Nanobody designs against UPF0102 protein H8709_01705

The target was UPF0102 protein H8709_01705, from Eubacteriales.

Target sequence: MSRRDTGRLGEDVCGKVLAAAGYQIVARNYHSRYGEIDLIAQKDGVLAFVEVKARREDSIALPREFVDIKKQRKIIKTALSYLSVTGSPLQPRFDVFEVCLDPSTGKVSGTQHIENAFEAGDIDEIF

Starting nanobody, numbered sequentially rather than by an antibody scheme: EVQLVESGGGVVQPGGSLRLSCVASRIISKPYMMAWYRQTPGNQRDWLATIFSNGNQHYADSVKGRFTVSRDNAKNTVYLQMNSLRPEDTALYYCRDVLRNYWGQGTLVTVSS

The two are predicted to dock like this:
């Protein structure tokens, strides 16, 4: 399975899992001049900006990878672009959705939704 | 520590106008997304208007045409101009830095004859 197929699989799984948890998916692969956001979903007054990350089970890396500061800035800038255009009154939240892959089959073996994985307030300057 | 300070509330007759101010402290060096809310006793806070650092603005249907949000970036201040006030506009008015989730303490507006 190619990296492109793996990325698409992760995003498709994320969309299904969030929908089953009661989220409405309002955008996929939302692009701005600063970057892109994999999924945007809403539930209960929250607008979640979701980064999808995939890892293999045989990886030595920690189960949960942090989004580095440069990536966080790009996501926040892109989220501001979305909010500025749409006028959504919902509370922004920045999430990570982790997809775990079975190295023998390449199929999804598990998922984890990490709500509030980072906050805009933790970053000195966004632009 | 106080991060947002609202002012300008008071008592006004129906049909009157008030301008609320929200001064962001130096801790909030760049308030990218600022919003106004109001709350009556026993109820949740209602969103009224949002203004972005680029000047884009959005309004709740209930106040569109009567309320105007604006900002002065040099003063780190956001304003809410309220016109054609009605008794049902009586509430505690809050400003908020939405991305940082900071709230002011609120300023009371009373619309009565």
């Amino acid at each position: 399975m190619s990296r492109r197929d793996t990325g698409r699989l992760g995003e498709d799984v994320c969309g299904k899992v969030l929908a089953a948890a009661g989220y409405q998916i309002v955008a996929r692969n939302y692009h701005s001049r600063y970057g892109e956001i994999d999924l945007i979903a809403q539930k209960d007054g929250v607008l979640a900006f979701v980064e999808v990350k995939a890892r293999r089970e045989d990886s030595i890396a920690l189960p949960r990878e942090f989004v580095d500061i440069k990536k966080q800035r790009k996501i926040i800038k892109t989220a501001l672009s979305y909010l500025s255009v749409t006028g959504s009154p919902l509370q922004p939240r920045f999430d990570v959705f982790e997809v775990c892959l079975d190295p023998s089959t390449g199929k999804v073996s598990g998922t984890q939704h990490i709500e509030n994985a980072f906050e805009a307030g933790d970053i000195d300057e966004i632009f | 520590e106080v991060q947002l300070v609202e002012s300008g509330g008071g008592v006004v007759q129906p049909g009157g106008s008030l301008r609320l101010s929200c001064v962001a402290s130096r801790i909030i060096s760049k308030p990218y997304m600022m919003a106004w809310y109001r709350q009556t006793p026993g109820n949740q806070r209602d969103w009224l208007a949002t203004i972005f650092s680029n000047g884009n603005q959005h309004y709740a249907d209930s106040v569109k045409g009567r309320f105007t949000v604006s900002r002065d970036n040099a003063k780190n201040t956001v304003y809410l101009q309220m016109n054609s006030l009605r008794p049902e506009d009586t509430a505690l008015y809050y400003c908020r830095d939405v991305l940082r989730n900071y709230w002011g303490q609120g300023t009371l507006v009373t619309v009565s004859s």

All structures and binding effects reported here were predicted; none were measured.

1. V98->Y changed a CDR3 valine that rested against target P92 and hydrogen-bonded through its backbone to target Q91. The mutation was predicted to leave the binder about as tight as the starting design, which remained the running best. Y98 kept the backbone bond, lay along target P89, L90 and Q91, and bonded to the P89 backbone. Binder L99 lost touch with target P92, so gains and losses may have cancelled.

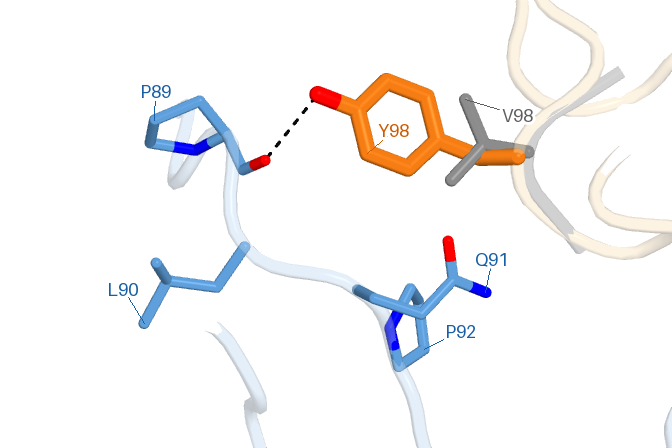
V98->Y beside target P89 to P92, with the old side chain gray, the new one orange and target residues blue. Only one of the repeated predictions is pictured each time, with dashes for its possible hydrogen bonds; the description keeps to bonds found in a majority of the models.

2. M33->I and R100->W replaced a CDR1 methionine touching target L83 and a CDR3 arginine touching target G121. The variant's predicted grip was far looser than before, and it was dropped. It had no reliable placement on the target, so contacts could not explain the loss or assign it to either mutation.

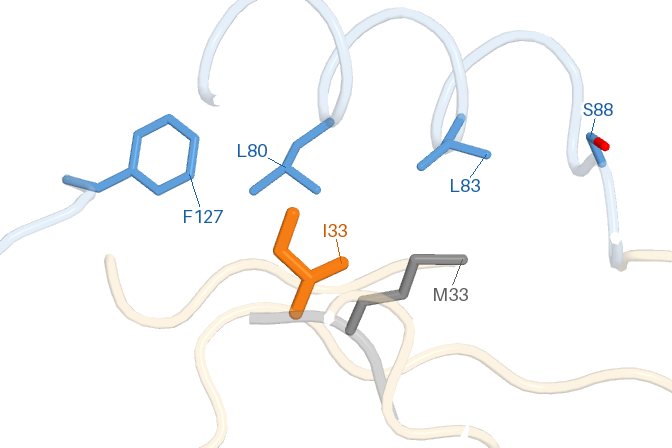
M33->I near target L80, L83, S88 and F127.

3. S53->F and R100->M altered a CDR2 serine with no consistent target contact and the arginine beside target G121. Predicted recognition improved, and this design became the running best. F53 reached target L80 and F127, while M100 kept the G121 contact. Added hydrophobic burial or removal of a charge could have helped, but the mutations were not tested separately.

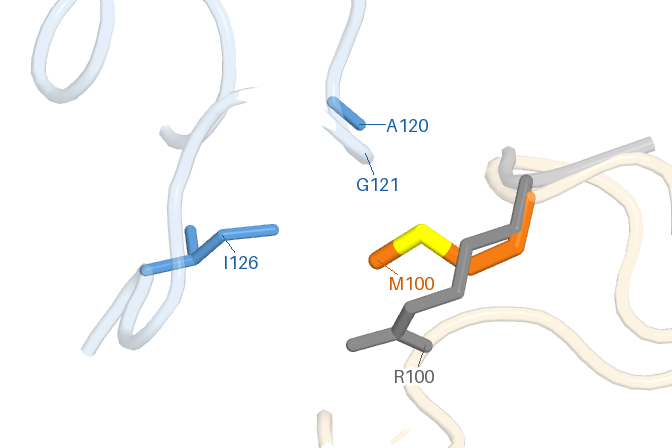
R100->M near target A120, G121 and I126.

4. V98->S returned to the valine beside target Q91 and P92. Its computed effect was to strengthen binding, and it was carried forward. S98 retained the backbone bond to Q91 but gave up P92. Binder L99 exchanged target P92 for F94, and framework Y37 gained a hydrogen bond to the target's P89 backbone. The smaller side chain probably let its neighbours settle more favorably.

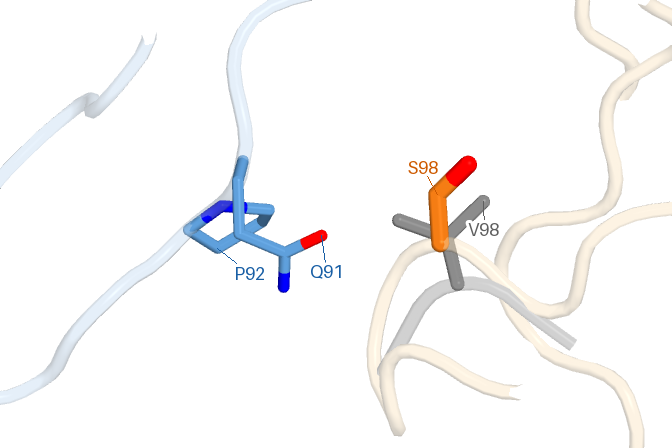
V98->S beside target Q91 and P92.

5. M33->V shortened a methionine that now lay against target L83 and P92. Predicted affinity fell sharply, and the running best stood. V33 only grazed target L80. In this pose, a short, branched side chain apparently could not fill the hydrophobic space that methionine had reached.

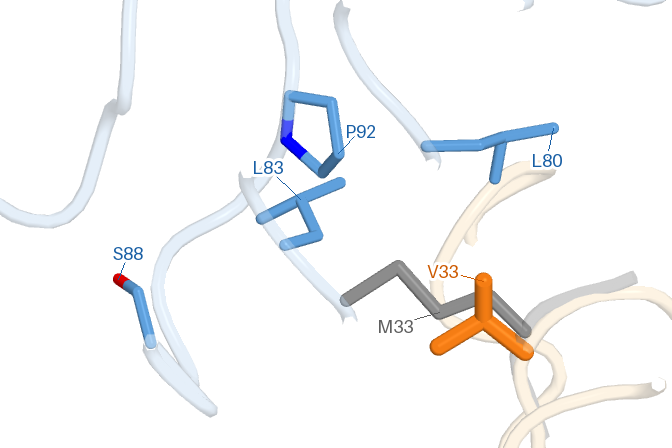
M33->V near target L80, L83, S88 and P92.

6. F52->L and N54->H changed two CDR2 residues: the phenylalanine contacted target L83 and S84, and the asparagine brushed S84. The pair was predicted to make a much looser binder than the running best and was discarded. L52 kept the same partners, H54 met target F127, and binder Y32 bonded to the target's I126 backbone. Binder N56 lost its bond to the target's S84 backbone, but the contacts did not clearly explain so large a drop.

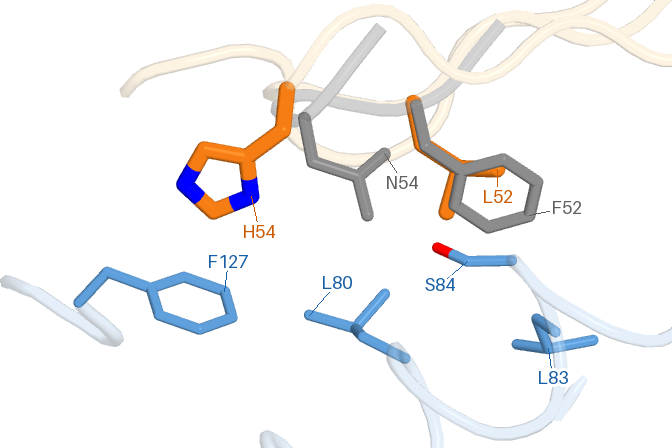
F52->L and N54->H near target L80, L83, S84 and F127.

7. I28->M and Y32->R replaced a CDR1 isoleucine with no lasting target contact and a tyrosine lying across target L80, I126 and F127. The modelled grip was looser than before, and neither mutation was kept. M28 likewise made no steady contact, and R32 retained only L80, although binder L99 regained target P92. Exchanging an aromatic ring for a charge on this hydrophobic patch was the likelier cause, though it was not isolated.

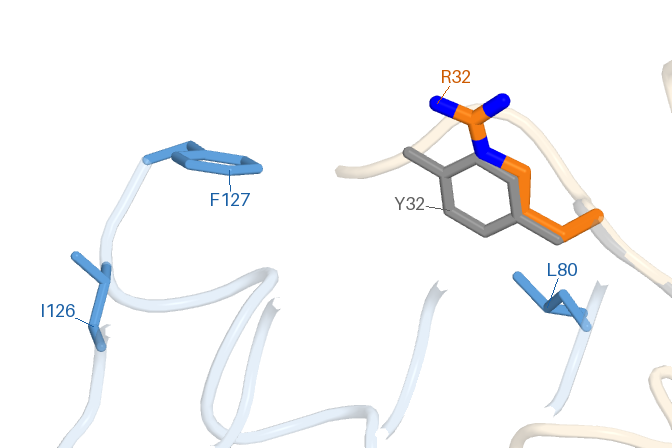
Y32->R near target L80, I126 and F127.

8. M33->V and F52->E together replaced the methionine against target L83 and P92 and the phenylalanine against target L83 and S84. Recognition was predicted to improve, and this design became the running best. The pose shifted: V33 now contacted target L80 and S84, and E52 hydrogen-bonded to S84. Binder Y32 gained a bond to the target's I126 backbone, and binder Y37 moved its backbone bonding from target P89 to G87 and S88. Binder W47 left target P89, and binder N56 lost its S84 bond. Since M33->V alone had fared badly, E52 seemed to permit an arrangement that suited valine. F52->E was never tried alone.

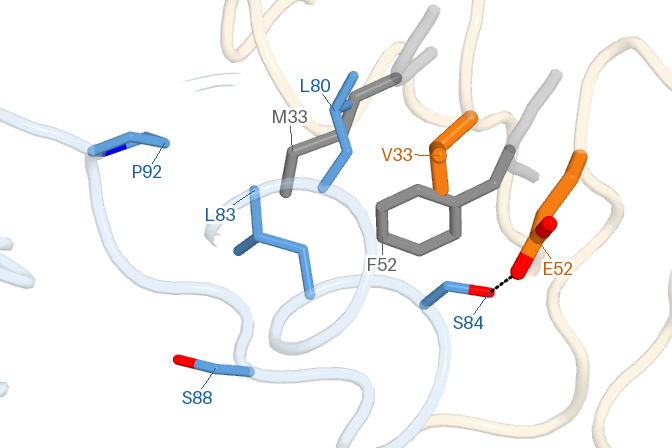
M33->V and F52->E near target L80, L83, S84, S88 and P92.

9. M100->N and N101->Q changed the methionine against target G121 and a CDR3 asparagine that hydrogen-bonded to target Q91 and nestled against Q91 and P92. Their computed effect was to weaken binding greatly, so both were rejected. N100 merely skimmed Q91, while Q101 touched it without the hydrogen bond. Binder R96 lost its bond to the target's S88 backbone, and binder L99 lost target I76 and F94. Either mutation could have unseated CDR3.

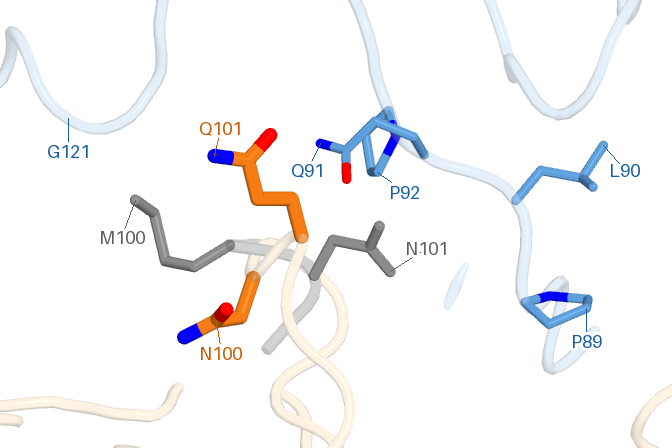
M100->N and N101->Q near target P89 to P92 and G121.

10. N101->D changed only the asparagine bonded to target Q91. Predicted affinity dropped steeply, and the running best was retained. D101 still touched target Q91 and P92, but the hydrogen bond disappeared, as did one between binder H58 and target S84. Aspartate has nearly the same shape as asparagine, so losing the amide donor or adding a negative charge was the probable cost.

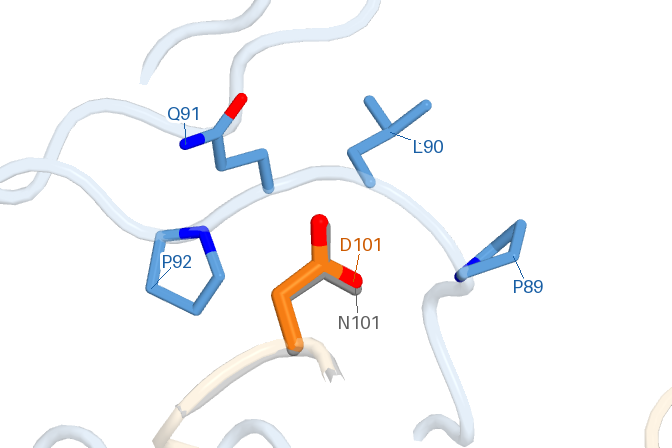
N101->D beside target P89 to P92.

11. T50->S and S98->R altered a CDR2 threonine that touched target S84 and bonded to its backbone, and the serine now resting against target L83. The pair likely made the binder looser than the running best and was set aside. S50 preserved the threonine's contacts, and R98 kept L83 while bonding to the target backbone at S88 and L90. Binder R96 traded its S88 bond for one to target Q91, binder Y32 lost target L80, and binder H58 lost its S84 bond. The new arginine may have competed with R96, though T50->S could also have contributed.

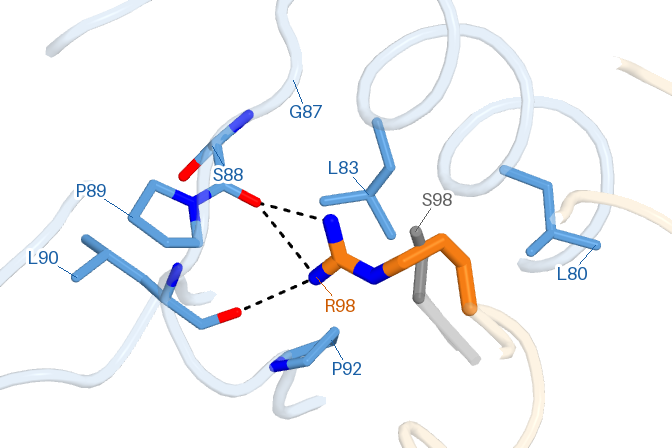
S98->R near target L80, L83, G87 to L90 and P92.

12. N101->L put a hydrophobic residue in place of the asparagine at target Q91 and P92. The expected grip was far looser than before, and the mutation was not adopted. L101 touched only Q91, with no hydrogen bond. Binder R96 lost its bonds to the target backbone at S88 and L90, and binder L99 lost target I76. Leucine, aspartate and glutamine had all missed the Q91 bond, suggesting that it needed both asparagine's amide and its length.

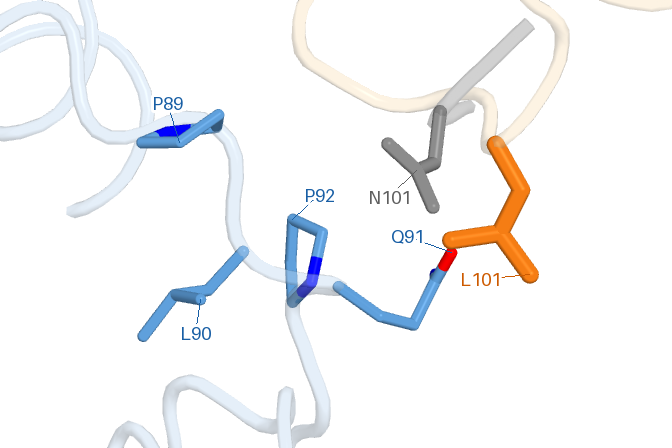
N101->L beside target P89 to P92.

13. Y32->W and L99->W enlarged two residues. The tyrosine covered target L80, I126 and F127 and bonded to the I126 backbone; the leucine sat among target I76, L80, F94 and A120. Predicted recognition deteriorated severely, leaving the running best in place. W32 lost I126 entirely, and the salt bridge between binder K30 and target E125 broke. W99 kept the leucine's partners and added target L83. The larger rings may have strained the fit, but their effects could not be separated.

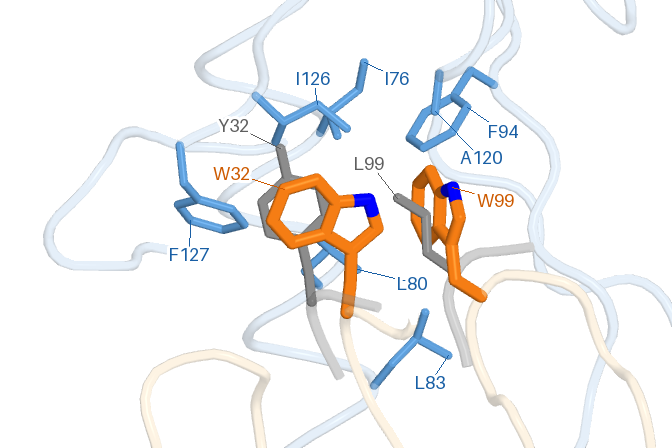
Y32->W and L99->W near target I76, L80, L83, F94, A120, I126 and F127.

14. L99->F changed only the leucine among target I76, L80, F94 and A120. Its modelled effect was to weaken binding greatly, and leucine was kept. F99 lost F94 and reached target I126 instead. The flat, bulky ring apparently could not sit in the pocket as leucine had.

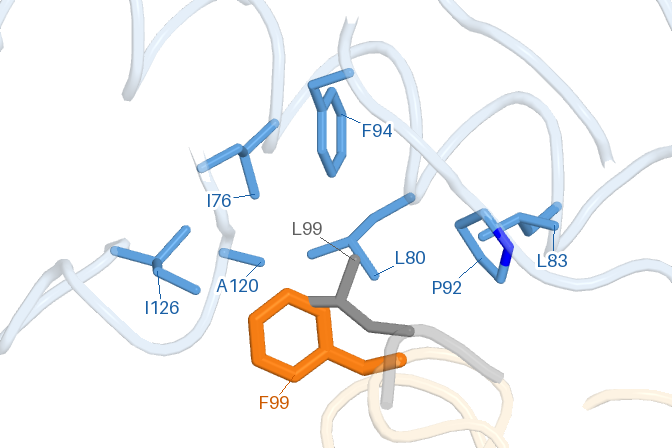
L99->F among target I76, L80, L83, P92, F94, A120 and I126.

15. L99->I substituted an isomer for the leucine in the same pocket. Predicted affinity went down, less steeply than with phenylalanine, and the running best stood. I99 held target L80 and F94 but lost I76 and A120. Branching closer to the backbone probably left part of the pocket unfilled, so shape appeared to matter as well as size.

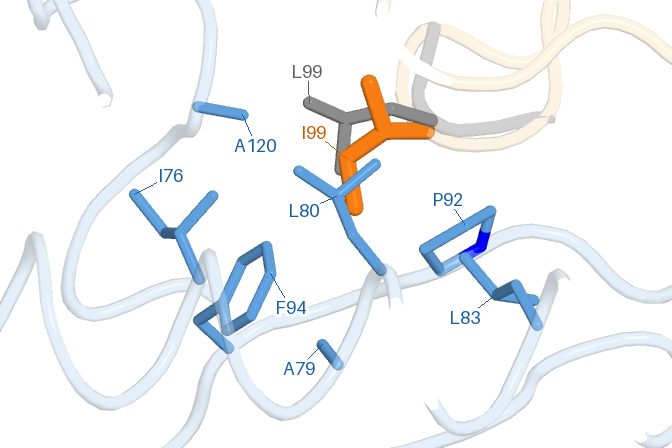
L99->I among target I76, A79, L80, L83, P92, F94 and A120.

16. M100->D and N101->E placed acids where methionine had touched target G121 and asparagine had bonded to target Q91. The pair was predicted to make a much looser binder than the running best and was dropped. No dependable pose emerged, so the contacts offered no explanation, although the result agreed with the earlier losses on replacing N101.

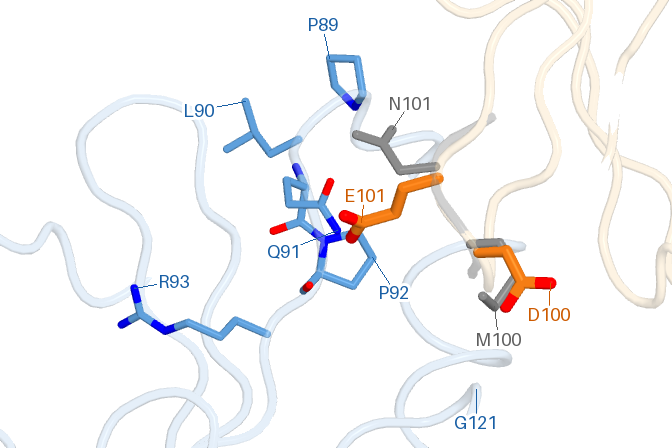
M100->D and N101->E, overlaid on the earlier design's pose, near target P89 to R93 and G121.

The best overall was design 8, carrying M33->V, F52->E, S53->F, V98->S and R100->M. It had a confidently modelled interface and was predicted to bind far better than the starting nanobody.

Final sequence: EVQLVESGGGVVQPGGSLRLSCVASRIISKPYVMAWYRQTPGNQRDWLATIEFNGNQHYADSVKGRFTVSRDNAKNTVYLQMNSLRPEDTALYYCRDSLMNYWGQGTLVTVSS

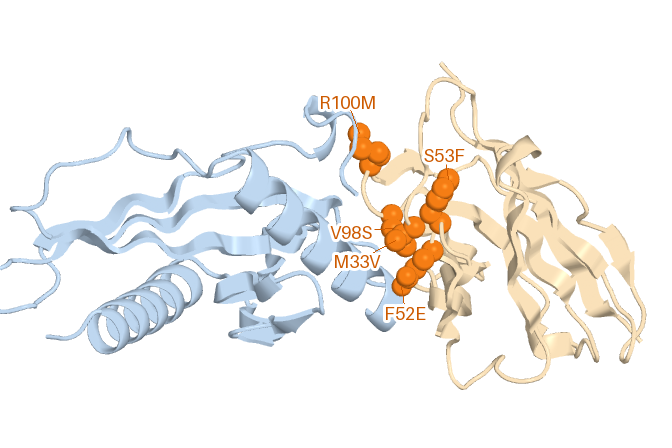
The final complex, with the target pale blue, the binder pale orange and side chains that differ from the start as orange spheres.

The predictions favored a closely fitted hydrophobic contact with polar anchors around it. Binder position 99 preferred leucine for the pocket formed by target I76, L80, F94 and A120. Position 101 preferred asparagine, bonded to target Q91. The best design also kept Y32 across target L80, I126 and F127, K30 paired with target E125, and M100 against target G121.

On the target's G87 to L90 loop, binder Y37 and R96 supplied hydrogen bonds to the backbone, with a small serine favored at nearby position 98. Polar T50, E52 and H58 on the binder surrounded target S84. Binder V33 was favored only alongside E52, so those two are best carried together. F53 arrived with a predicted gain but made no steady contact in the final pose, leaving its contribution uncertain.

The predictions argued against aromatic or beta-branched residues at binder position 99, against replacing N101 even with close relatives, and against shortening M33 alone. Replacing Y32, or placing arginine at 98 or asparagine or aspartate at 100, also looked unfavorable, though each was tested only with another mutation. Extra contacts did not reliably improve predicted binding, particularly when existing hydrogen bonds were lost.